# Fitting a nanobody to the helical face of a NADAR domain

How can a binder cover greasy side chains without stranding the charged and polar groups beside them? That is the problem posed by this site on a NADAR domain-containing protein from Stentor coeruleus, where two helices and their connecting loop mix aromatic and aliphatic surface with carboxylates, an amide and hydroxyls.

Target sequence: MEESKPIYFSFGAKAKVIDKSYVFLSNFYESPFTVGGHTYRTVEHYFQSQKTEDEESKFIIINALTPGSAKGLGRKLQIDRELWQQIRVNVMRNAIFLKFSLNPDLKEKLIATGTRDLREFSPRDKFWGGSCKNSQNTLGKIIMSVREELKNHKDNQ

Starting nanobody: QVQLVESGGGLVQAGGSLRLSCAASGFTFSLALLYWYRQAPGKEREWVAAISQAGDNTRYADSVKGRFTISRDNAKNTVYLQMNSLKPEDTAVYYCNVKEETPEGSYPQYWGQGTQVTVSA

Predicted complex (target, then binder):
């Protein structure tokens, strides 16, 4: 079989390599899901809210009007950064799983990407992003792992 | 100019009820998160309740959960705190608080002057 070209995705960046038909892969994309009595509009709201157990702080992050505002609020939190570094990949994976498992239309779109390489266009973020030479593509790897898990759950059901 | 005016406080016997109101102006009320805080004499100000912009999400401190209900009326620019089954430990000055998301992404907050609630044994 022919190798497929990578899919580069972004919510708002304007580089020509970005395929805008895949914006649904972005953490900023509206993808509501409910867990633990809270509804999260986007993966970004969820991710930033998991930085704190303080209900007051969590409430403002969850109800931020935009995912950009949620990100900004999460960056201002005083947190145990060493602990966060240890758990953030698992937190992101949980968020991505909830997004695609609890939104059937997004699940179908994700599965339709087949085996294509998924890469977040984020030139300044070498850990999460996948657009530069030394980028780890951690977000893209999580999404592809969830894609395979969701295919297998469908087969077992 | 942002203004927050609390009302509805007073003296009530234990087991009784009060409804606090906070009339707001000078900002886009429907885009604001609304909170109630309280401060008893000699104690730190503590969070009591919060309500989201559309009113579809509410949260309460454990000490008041099941007894207090926060609500909002966006047409009247007013937030309420219905306080039932009041206890002497609920005695405090109650403050309305607004956290507004601006178009620039900042979150200024504003406080009312407070209203006294006194619960007698």
């Amino acid at each position: 079989m022919e190798e497929s070209k990578p899919i580069y995705f972004s919510f708002g960046a304007k580089a020509k390599v970005i395929d805008k038909s895949y914006v649904f892969l972005s953490n900023f994309y509206e993808s509501p899901f409910t867990v633990g009595g809270h509804t999260y509009r986007t993966v970004e709201h969820y991710f930033q809210s998991q930085k704190t157990e303080d209900e007051e702080s969590k409430f403002i992050i969850i109800n931020a009007l935009t995912p950009g505002s949620a990100k900004g609020l999460g960056r201002k939190l005083q947190i145990d950064r060493e602990l966060w570094q240890q758990i953030r990949v698992n937190v992101m994976r949980n968020a991505i799983f909830l997004k695609f498992s609890l939104n059937p239309d997004l699940k179908e779109k994700l599965i339709a990407t087949g085996t294509r390489d998924l890469r977040e266009f984020s030139p300044r973020d070498k850990f999460w992003g996948g657009s530069c030479k030394n980028s780890q593509n951690t977000l893209g790897k999580i999404i592809m792992s969830v894609r395979e898990e969701l295919k297998n759950h469908k087969d077992n059901q | 100019q942002v203004q927050l005016v609390e009302s509805g406080g007073g003296l009530v016997q234990a087991g009784g009820s009060l409804r606090l109101s906070c009339a707001a102006s000078g900002f886009t009320f429907s885009l604001a998160l609304l909170y109630w805080y309280r401060q008893a004499p000699g104690k730190e100000r503590e969070w009591v309740a919060a309500i989201s912009q559309a009113g579809d999400n509410t949260r309460y401190a454990d000490s008041v959960k099941g007894r207090f209900t926060i609500s909002r009326d966006n047409a009247k620019n007013t937030v309420y705190l219905q306080m039932n089954s009041l206890k002497p430990e609920d005695t405090a000055v109650y403050y309305c608080n607004v956290k507004e998301e601006t178009p620039e992404g900042s979150y200024p907050q504003y406080w009312g002057q407070g209203t006294q609630v006194t619960v007698s044994a």

Numbering runs sequentially along each chain, without an antibody scheme. All structures and binding effects described here are computed, and none is measured.

The starting nanobody gathers around target F59, I60 and N63, while its CDR3 reaches target L65, S69 and L73. Each mutant carries one or more nanobody replacements and is compared with the working design, the best so far.

## 1. What does Y35D do in CDR1?

Nanobody Y35 only grazes target E56, F59 and I60. With aspartate here, predicted affinity decreases, and the working design stays as it is. The mutant has no reliable pose, but a carboxylate would plausibly be uncomfortable beside an acid and two hydrophobic side chains.

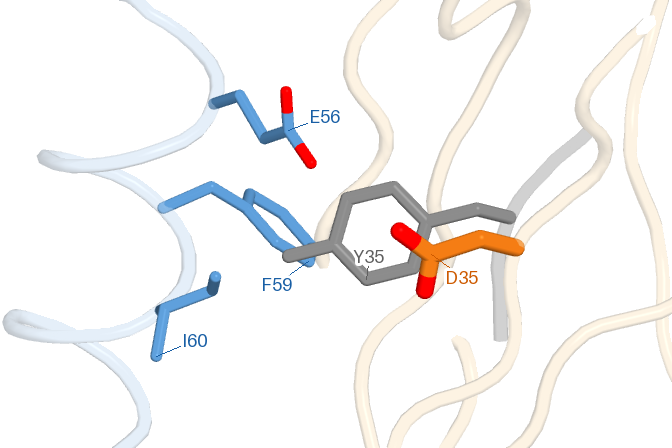
Y35D near target E56, F59 and I60, with the old side chain gray, the new one orange and target residues blue. In every panel, a dashed line is a polar contact in that particular model; the text follows the consensus of the predictions, so the two can differ.

## 2. How does N57F fare in CDR2?

Nanobody N57 rests on target F59 and hydrogen-bonds to target N63. The mutant is predicted to bind far more weakly and is dropped. Its placement is uncertain, though phenylalanine cannot make that hydrogen bond and may be too large for the space.

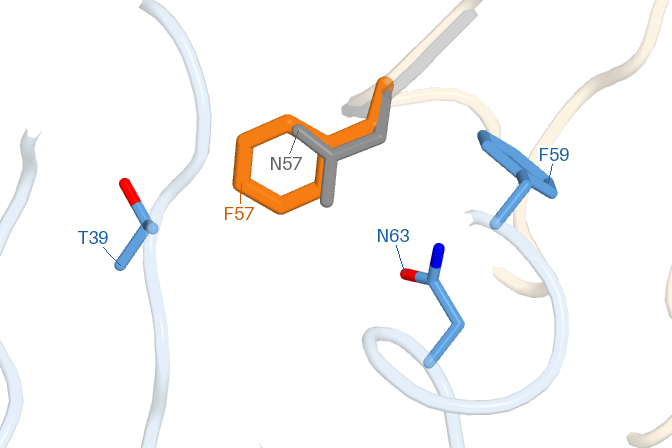
N57F beside target T39, F59 and N63.

## 3. What follows from S52Y?

In CDR2, S52 makes only glancing contact with target F59 and N63. Tyrosine is predicted to be very damaging, so serine stays. No trustworthy complex emerges. A light contact need not mean spare room, and the ring may crowd the interface.

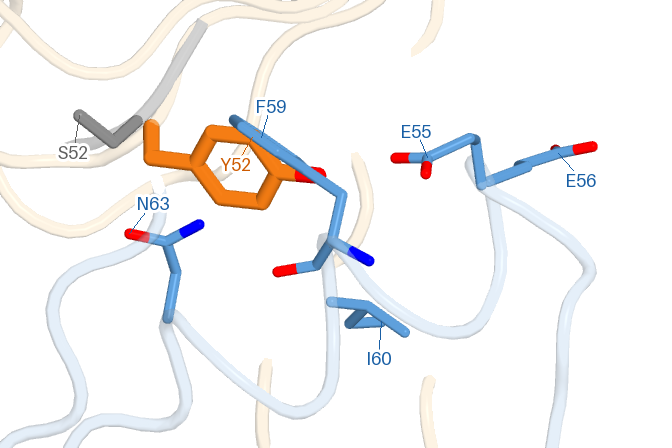
S52Y laid onto the earlier design's pose, with target E55, E56, F59, I60 and N63.

## 4. What happens with S52H + R59T?

Both sit in CDR2: S52 brushes target F59 and N63, while nanobody R59 hydrogen-bonds to target H38 and lies against it and target F59. Predicted binding is greatly reduced, and the pair is discarded. With no dependable pose, either the added bulk of histidine or the shorter reach of threonine could be responsible.

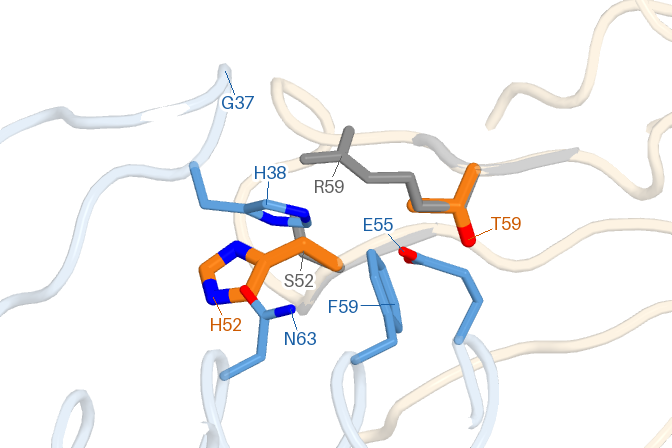
S52H + R59T laid onto the earlier design's pose, with target G37, H38, E55, F59 and N63.

## 5. What is the effect of S52A + Q53F?

Next to the lightly engaged S52, nanobody Q53 hydrogen-bonds to the backbone of target N63 and leans on target L65. This mutant is inferior by the score and is set aside. Its binding mode is unresolved. Phenylalanine might suit a leucine neighbor, but both replacements remove polar groups, and their effects cannot be separated.

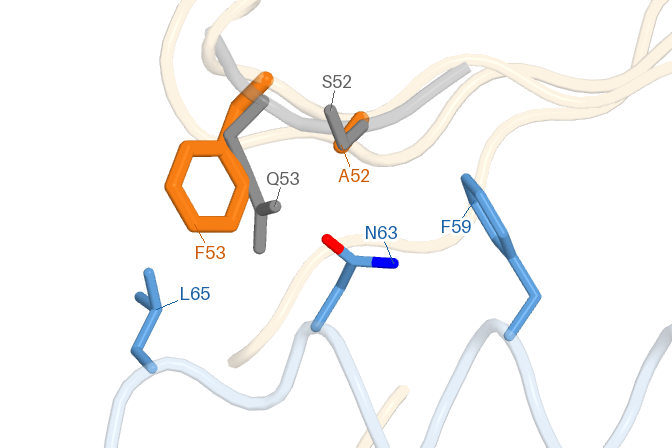
S52A + Q53F near target F59, N63 and L65.

## 6. How does the interface respond to R59K + K99D?

Nanobody R59 in CDR2 engages target H38 and F59, and K99 in CDR3 lies against target I60. Predicted affinity decreases sharply, so neither replacement is kept. The model settles on no clear arrangement. Lysine may fail to reproduce arginine's hydrogen bond, or aspartate may bring charge too near I60 while removing a long hydrocarbon stem.

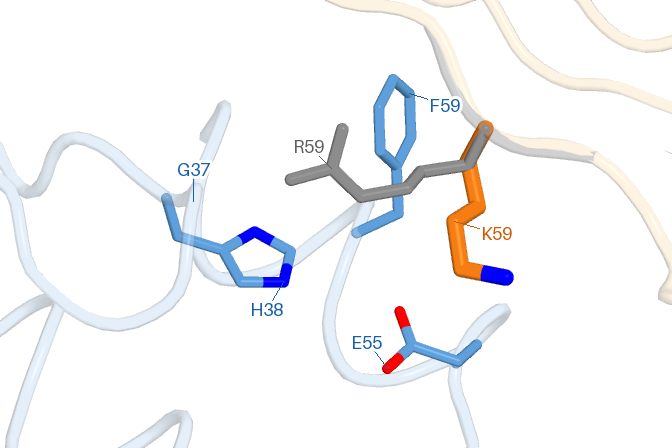
R59K laid onto the earlier design's pose, with target G37, H38, E55 and F59.

## 7. What comes of L33Y + T58M?

L33 in CDR1 sits against target I60 and N63, whereas T58 in CDR2 hardly meets target F59. The mutant is predicted to bind much more weakly and goes no further. It cannot be placed with confidence. A rigid ring may fit poorly in leucine's place, although methionine could also contribute.

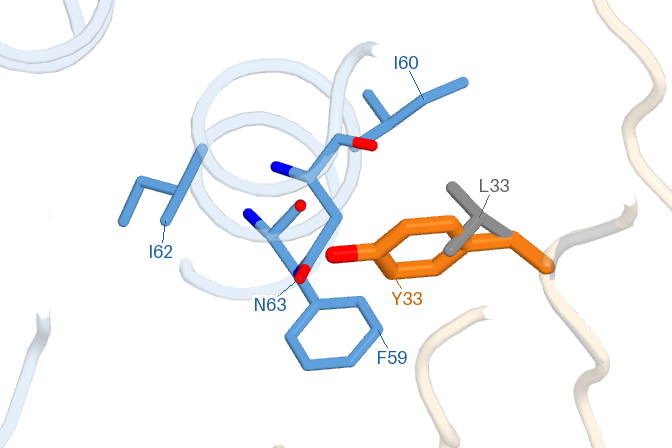
L33Y laid onto the earlier design's pose, with target F59, I60, I62 and N63.

## 8. Where does L33F + S52D lead?

This pair changes L33, against target I60 and N63, and S52, at the edge of target F59 and N63. It is predicted to be strongly damaging, leaving the starting sequence as the working design. The pose is again unreliable. Both mutants with a ring at nanobody position 33 lose ground, which suggests limited room, but here a partly buried aspartate is another possible cause.

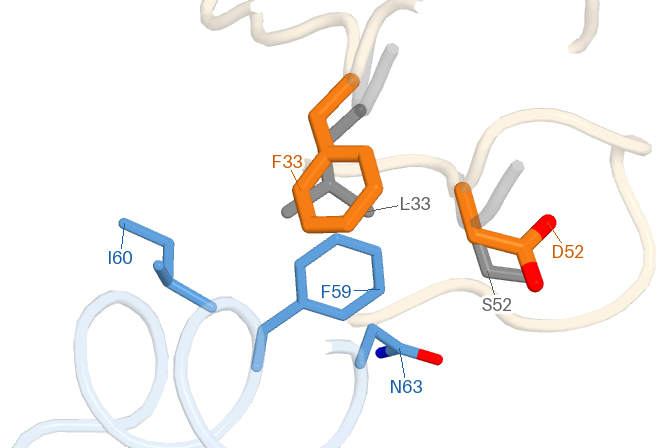
L33F + S52D beside target F59, I60 and N63.

## 9. What does G105Y do in CDR3?

Nanobody G105 has no side chain and scarcely reaches target S69. With tyrosine, predicted binding is improved, and this mutant becomes the working design.

The ring lies across target S69, G72 and L73. The backbone of nanobody E104 gains a hydrogen bond to target K76, while framework W47 loses contact with target E55. Small residues leave this target helix exposed, probably offering a shallow shelf for a flat ring.

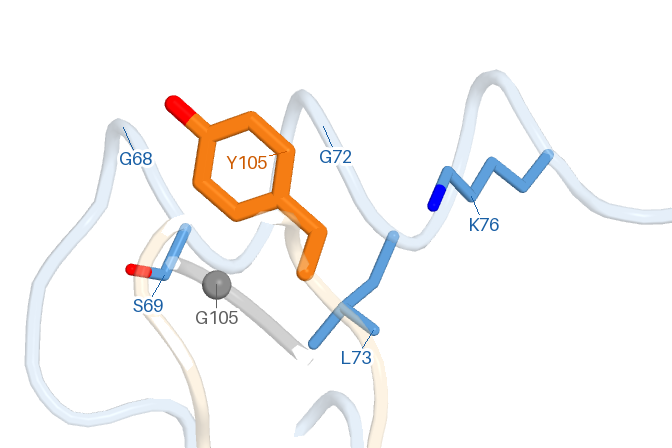
G105Y with the old binder laid onto the new pose, showing target G68, S69, G72, L73 and K76.

## 10. How does S106R + Y107S fare?

Further along CDR3, S106 skims target K76, and Y107 contacts target I60 and L73. The mutant is far inferior by the score and is not carried forward. No convincing pose is available to explain this. Serine gives up hydrophobic cover, and arginine could repel the target lysine; either might be costly.

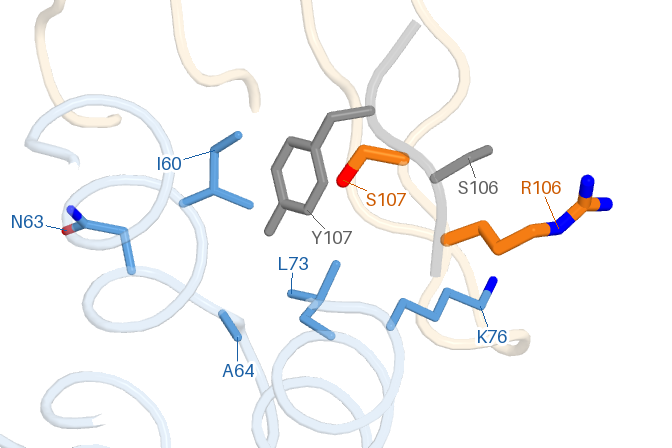
S106R + Y107S with target I60, N63, A64, L73 and K76.

## 11. What is the effect of N57D?

This replacement puts a charge on the CDR2 residue that touches target F59 and hydrogen-bonds to target N63. Predicted binding is essentially unchanged, and the working design retains asparagine.

Aspartate preserves both interactions. Nanobody L33 shifts its contact from target N63 to F59, and nanobody R59 forms a salt bridge with target E55, without a net benefit. Matching asparagine's shape and accepting a hydrogen bond may matter more here than charge.

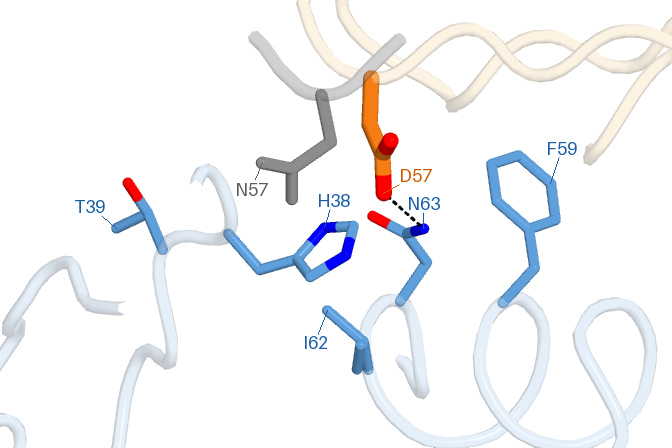
N57D among target H38, T39, F59, I62 and N63.

## 12. What happens with N57P?

Proline now takes the place of the same asparagine, beside target F59 and N63. Predicted affinity decreases steeply, and the replacement is rejected. The geometry is uncertain, but proline lacks a polar side chain and restricts the backbone, which could distort CDR2.

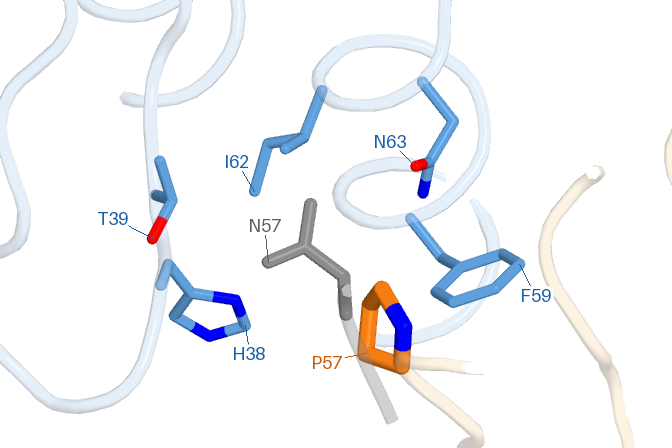
N57P among target H38, T39, F59, I62 and N63.

## 13. What follows from Y35L + S106T?

In the working design, Y35 of CDR1 rests on target F59, and S106 of CDR3 just reaches target K76. The pair is predicted to be advantageous, and both replacements enter the working design.

L35 meets target E56, while T106 remains marginal to target K76. Nanobody W47 regains target E55 and nanobody E101 picks up target A64, though the bond from nanobody E104 to K76 disappears. A compact, uncharged leucine may let the surfaces settle together, unlike the earlier aspartate, but neither replacement is tested alone.

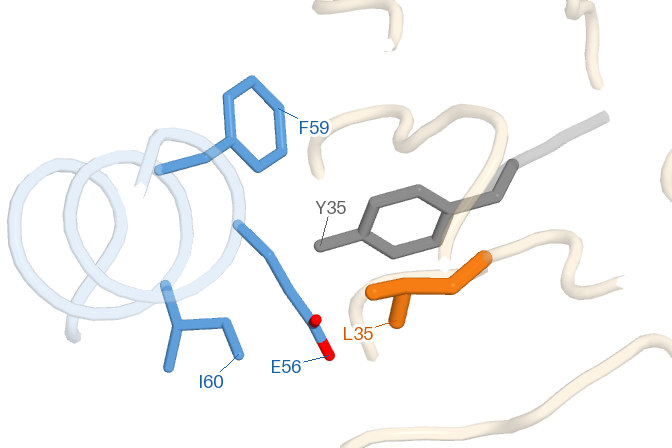
Y35L beside target E56, F59 and I60.

## 14. How does CDR3 respond to T106P?

Nanobody T106 has only a faint contact with target K76. The mutant is predicted to bind more weakly, so threonine remains.

Proline makes no steady target contact, yet its neighbors rearrange. Nanobody Y105 trades packing on target G68 for hydrogen bonds to the backbones of G68 and S69, and nanobody Y107 leaves target I60 and gains S69. Proline probably reshapes the loop, and the new bonds seem not to repay the lost packing.

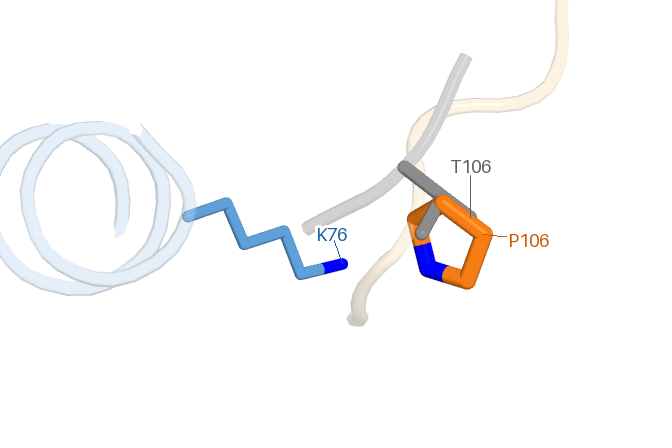
T106P near target K76.

## 15. What comes of Y107V?

Y107 in CDR3 spans target I60 and L73. With valine, the nanobody is predicted to bind more tightly, and this mutant takes over as the working design.

V107 keeps only the L73 contact. Elsewhere, nanobody L35 reaches target I60, nanobody L31 meets target L65, and nanobody E101 hydrogen-bonds to the backbone of target T66. Nanobody R59 stops packing against target H38, and Y105 draws away from target S69 and G72. The smaller side chain may allow closer seating while retaining hydrophobic character that the earlier serine lacks.

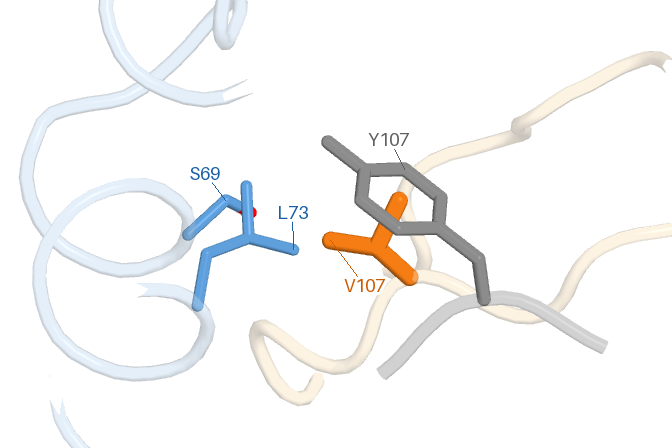
Y107V with the old binder laid onto the new pose, showing target S69 and L73.

## 16. Where does T58S + Y105L lead?

T58 in CDR2 grazes target F59, and Y105 in CDR3 now lies on target G68. Predicted binding is markedly reduced, and the working design stands.

S58 touches as lightly as threonine does, while L105 hardly reaches G68. A branched side chain probably covers the exposed helix less well than a flat ring, though the serine may share the blame.

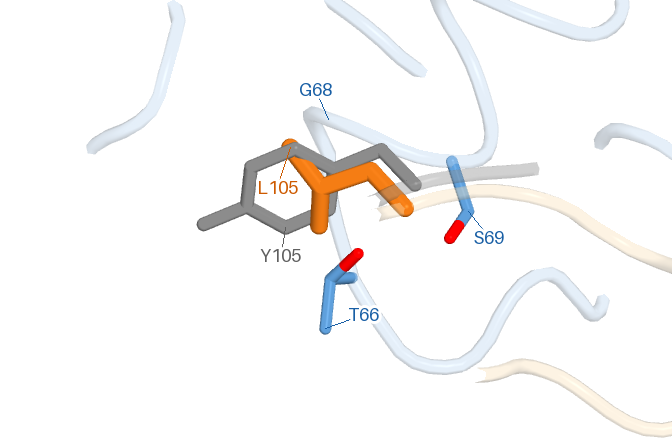
Y105L near target T66, G68 and S69.

## 17. What happens with N57G + Y105R?

At this stage, N57 in CDR2 rests on target F59 without its earlier hydrogen bond, and Y105 in CDR3 covers target G68. The pair is predicted to be severely damaging and is not adopted.

G57 only brushes F59, and R105 finds no lasting partner. Nanobody R59 recovers its packing on target H38, but nanobody E101 loses its bond to the target T66 backbone and its packing on target S69. Weakened contact in two loops probably explains the drop, with each one's share unknown.

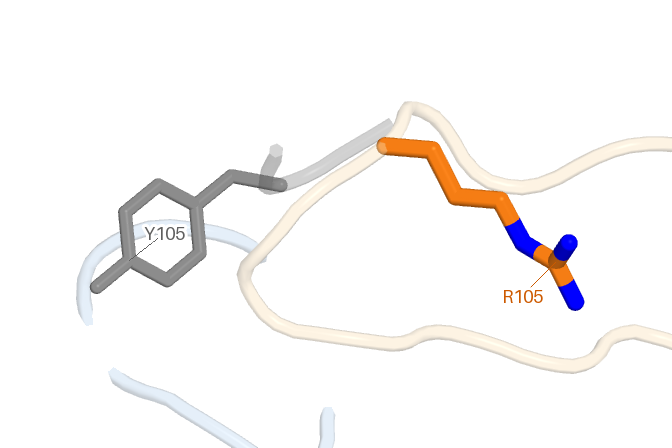
Y105R with the old binder laid onto the new pose, with no target residue close enough to be drawn.

## 18. What does A50V do in CDR2?

The methyl group of nanobody A50 sits against target F59. With valine, predicted affinity decreases, so alanine is retained. V50 touches the same ring, and the contacts do not explain the loss. The extra bulk may simply be too much for a snug fit.

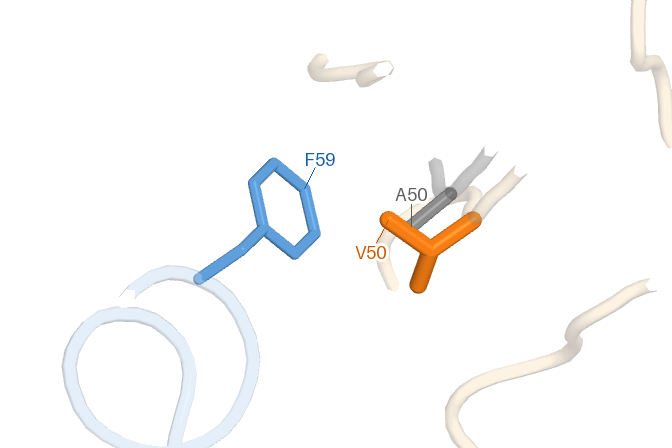
A50V against target F59.

## What does this target want from a binder?

The best design overall is mutant 15, which carries Y35L + G105Y + S106T + Y107V. It has a confidently modelled interface and is predicted to bind far more tightly than the starting nanobody.

Final nanobody: QVQLVESGGGLVQAGGSLRLSCAASGFTFSLALLLWYRQAPGKEREWVAAISQAGDNTRYADSVKGRFTISRDNAKNTVYLQMNSLKPEDTAVYYCNVKEETPEYTVPQYWGQGTQVTVSA

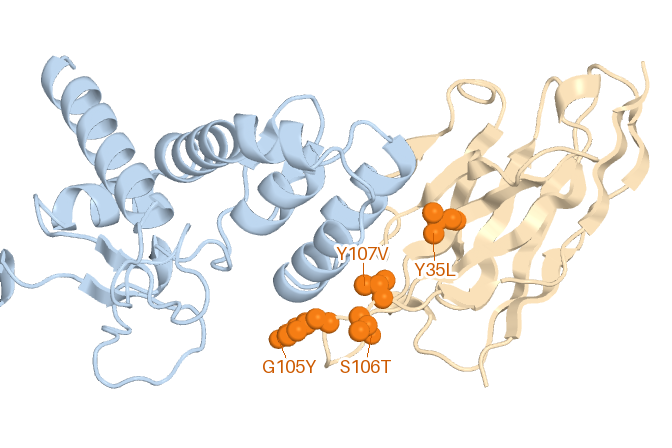
The whole final complex, with the target pale blue, the nanobody pale orange and the side chains that differ from the start as orange spheres.

The predictions favor compact side chains around the target's F59 and I60. Nanobody L33, L35 and A50 supply hydrophobic packing, joined by K99 against I60. Position 57 suits a short polar residue, asparagine or aspartate, beside target F59. On the second helix, the models favor a flat aromatic at nanobody position 105 over target G68, and a small hydrophobic residue at 107 against target L73.

Polar groups surround this packing. Nanobody Y37 hydrogen-bonds to target E56, Q53 to the target N63 backbone, and R59 to target H38. Nanobody E101 bonds to target T66, S69 and the L65 backbone. These look worth preserving, although none is tested by a single replacement.

The predictions argue against added bulk at nanobody positions 50, 52 and 57, an acid at 35, and proline at 57 or 106. Evidence from paired replacements also cautions against rings at 33 and against giving up the ring at 105.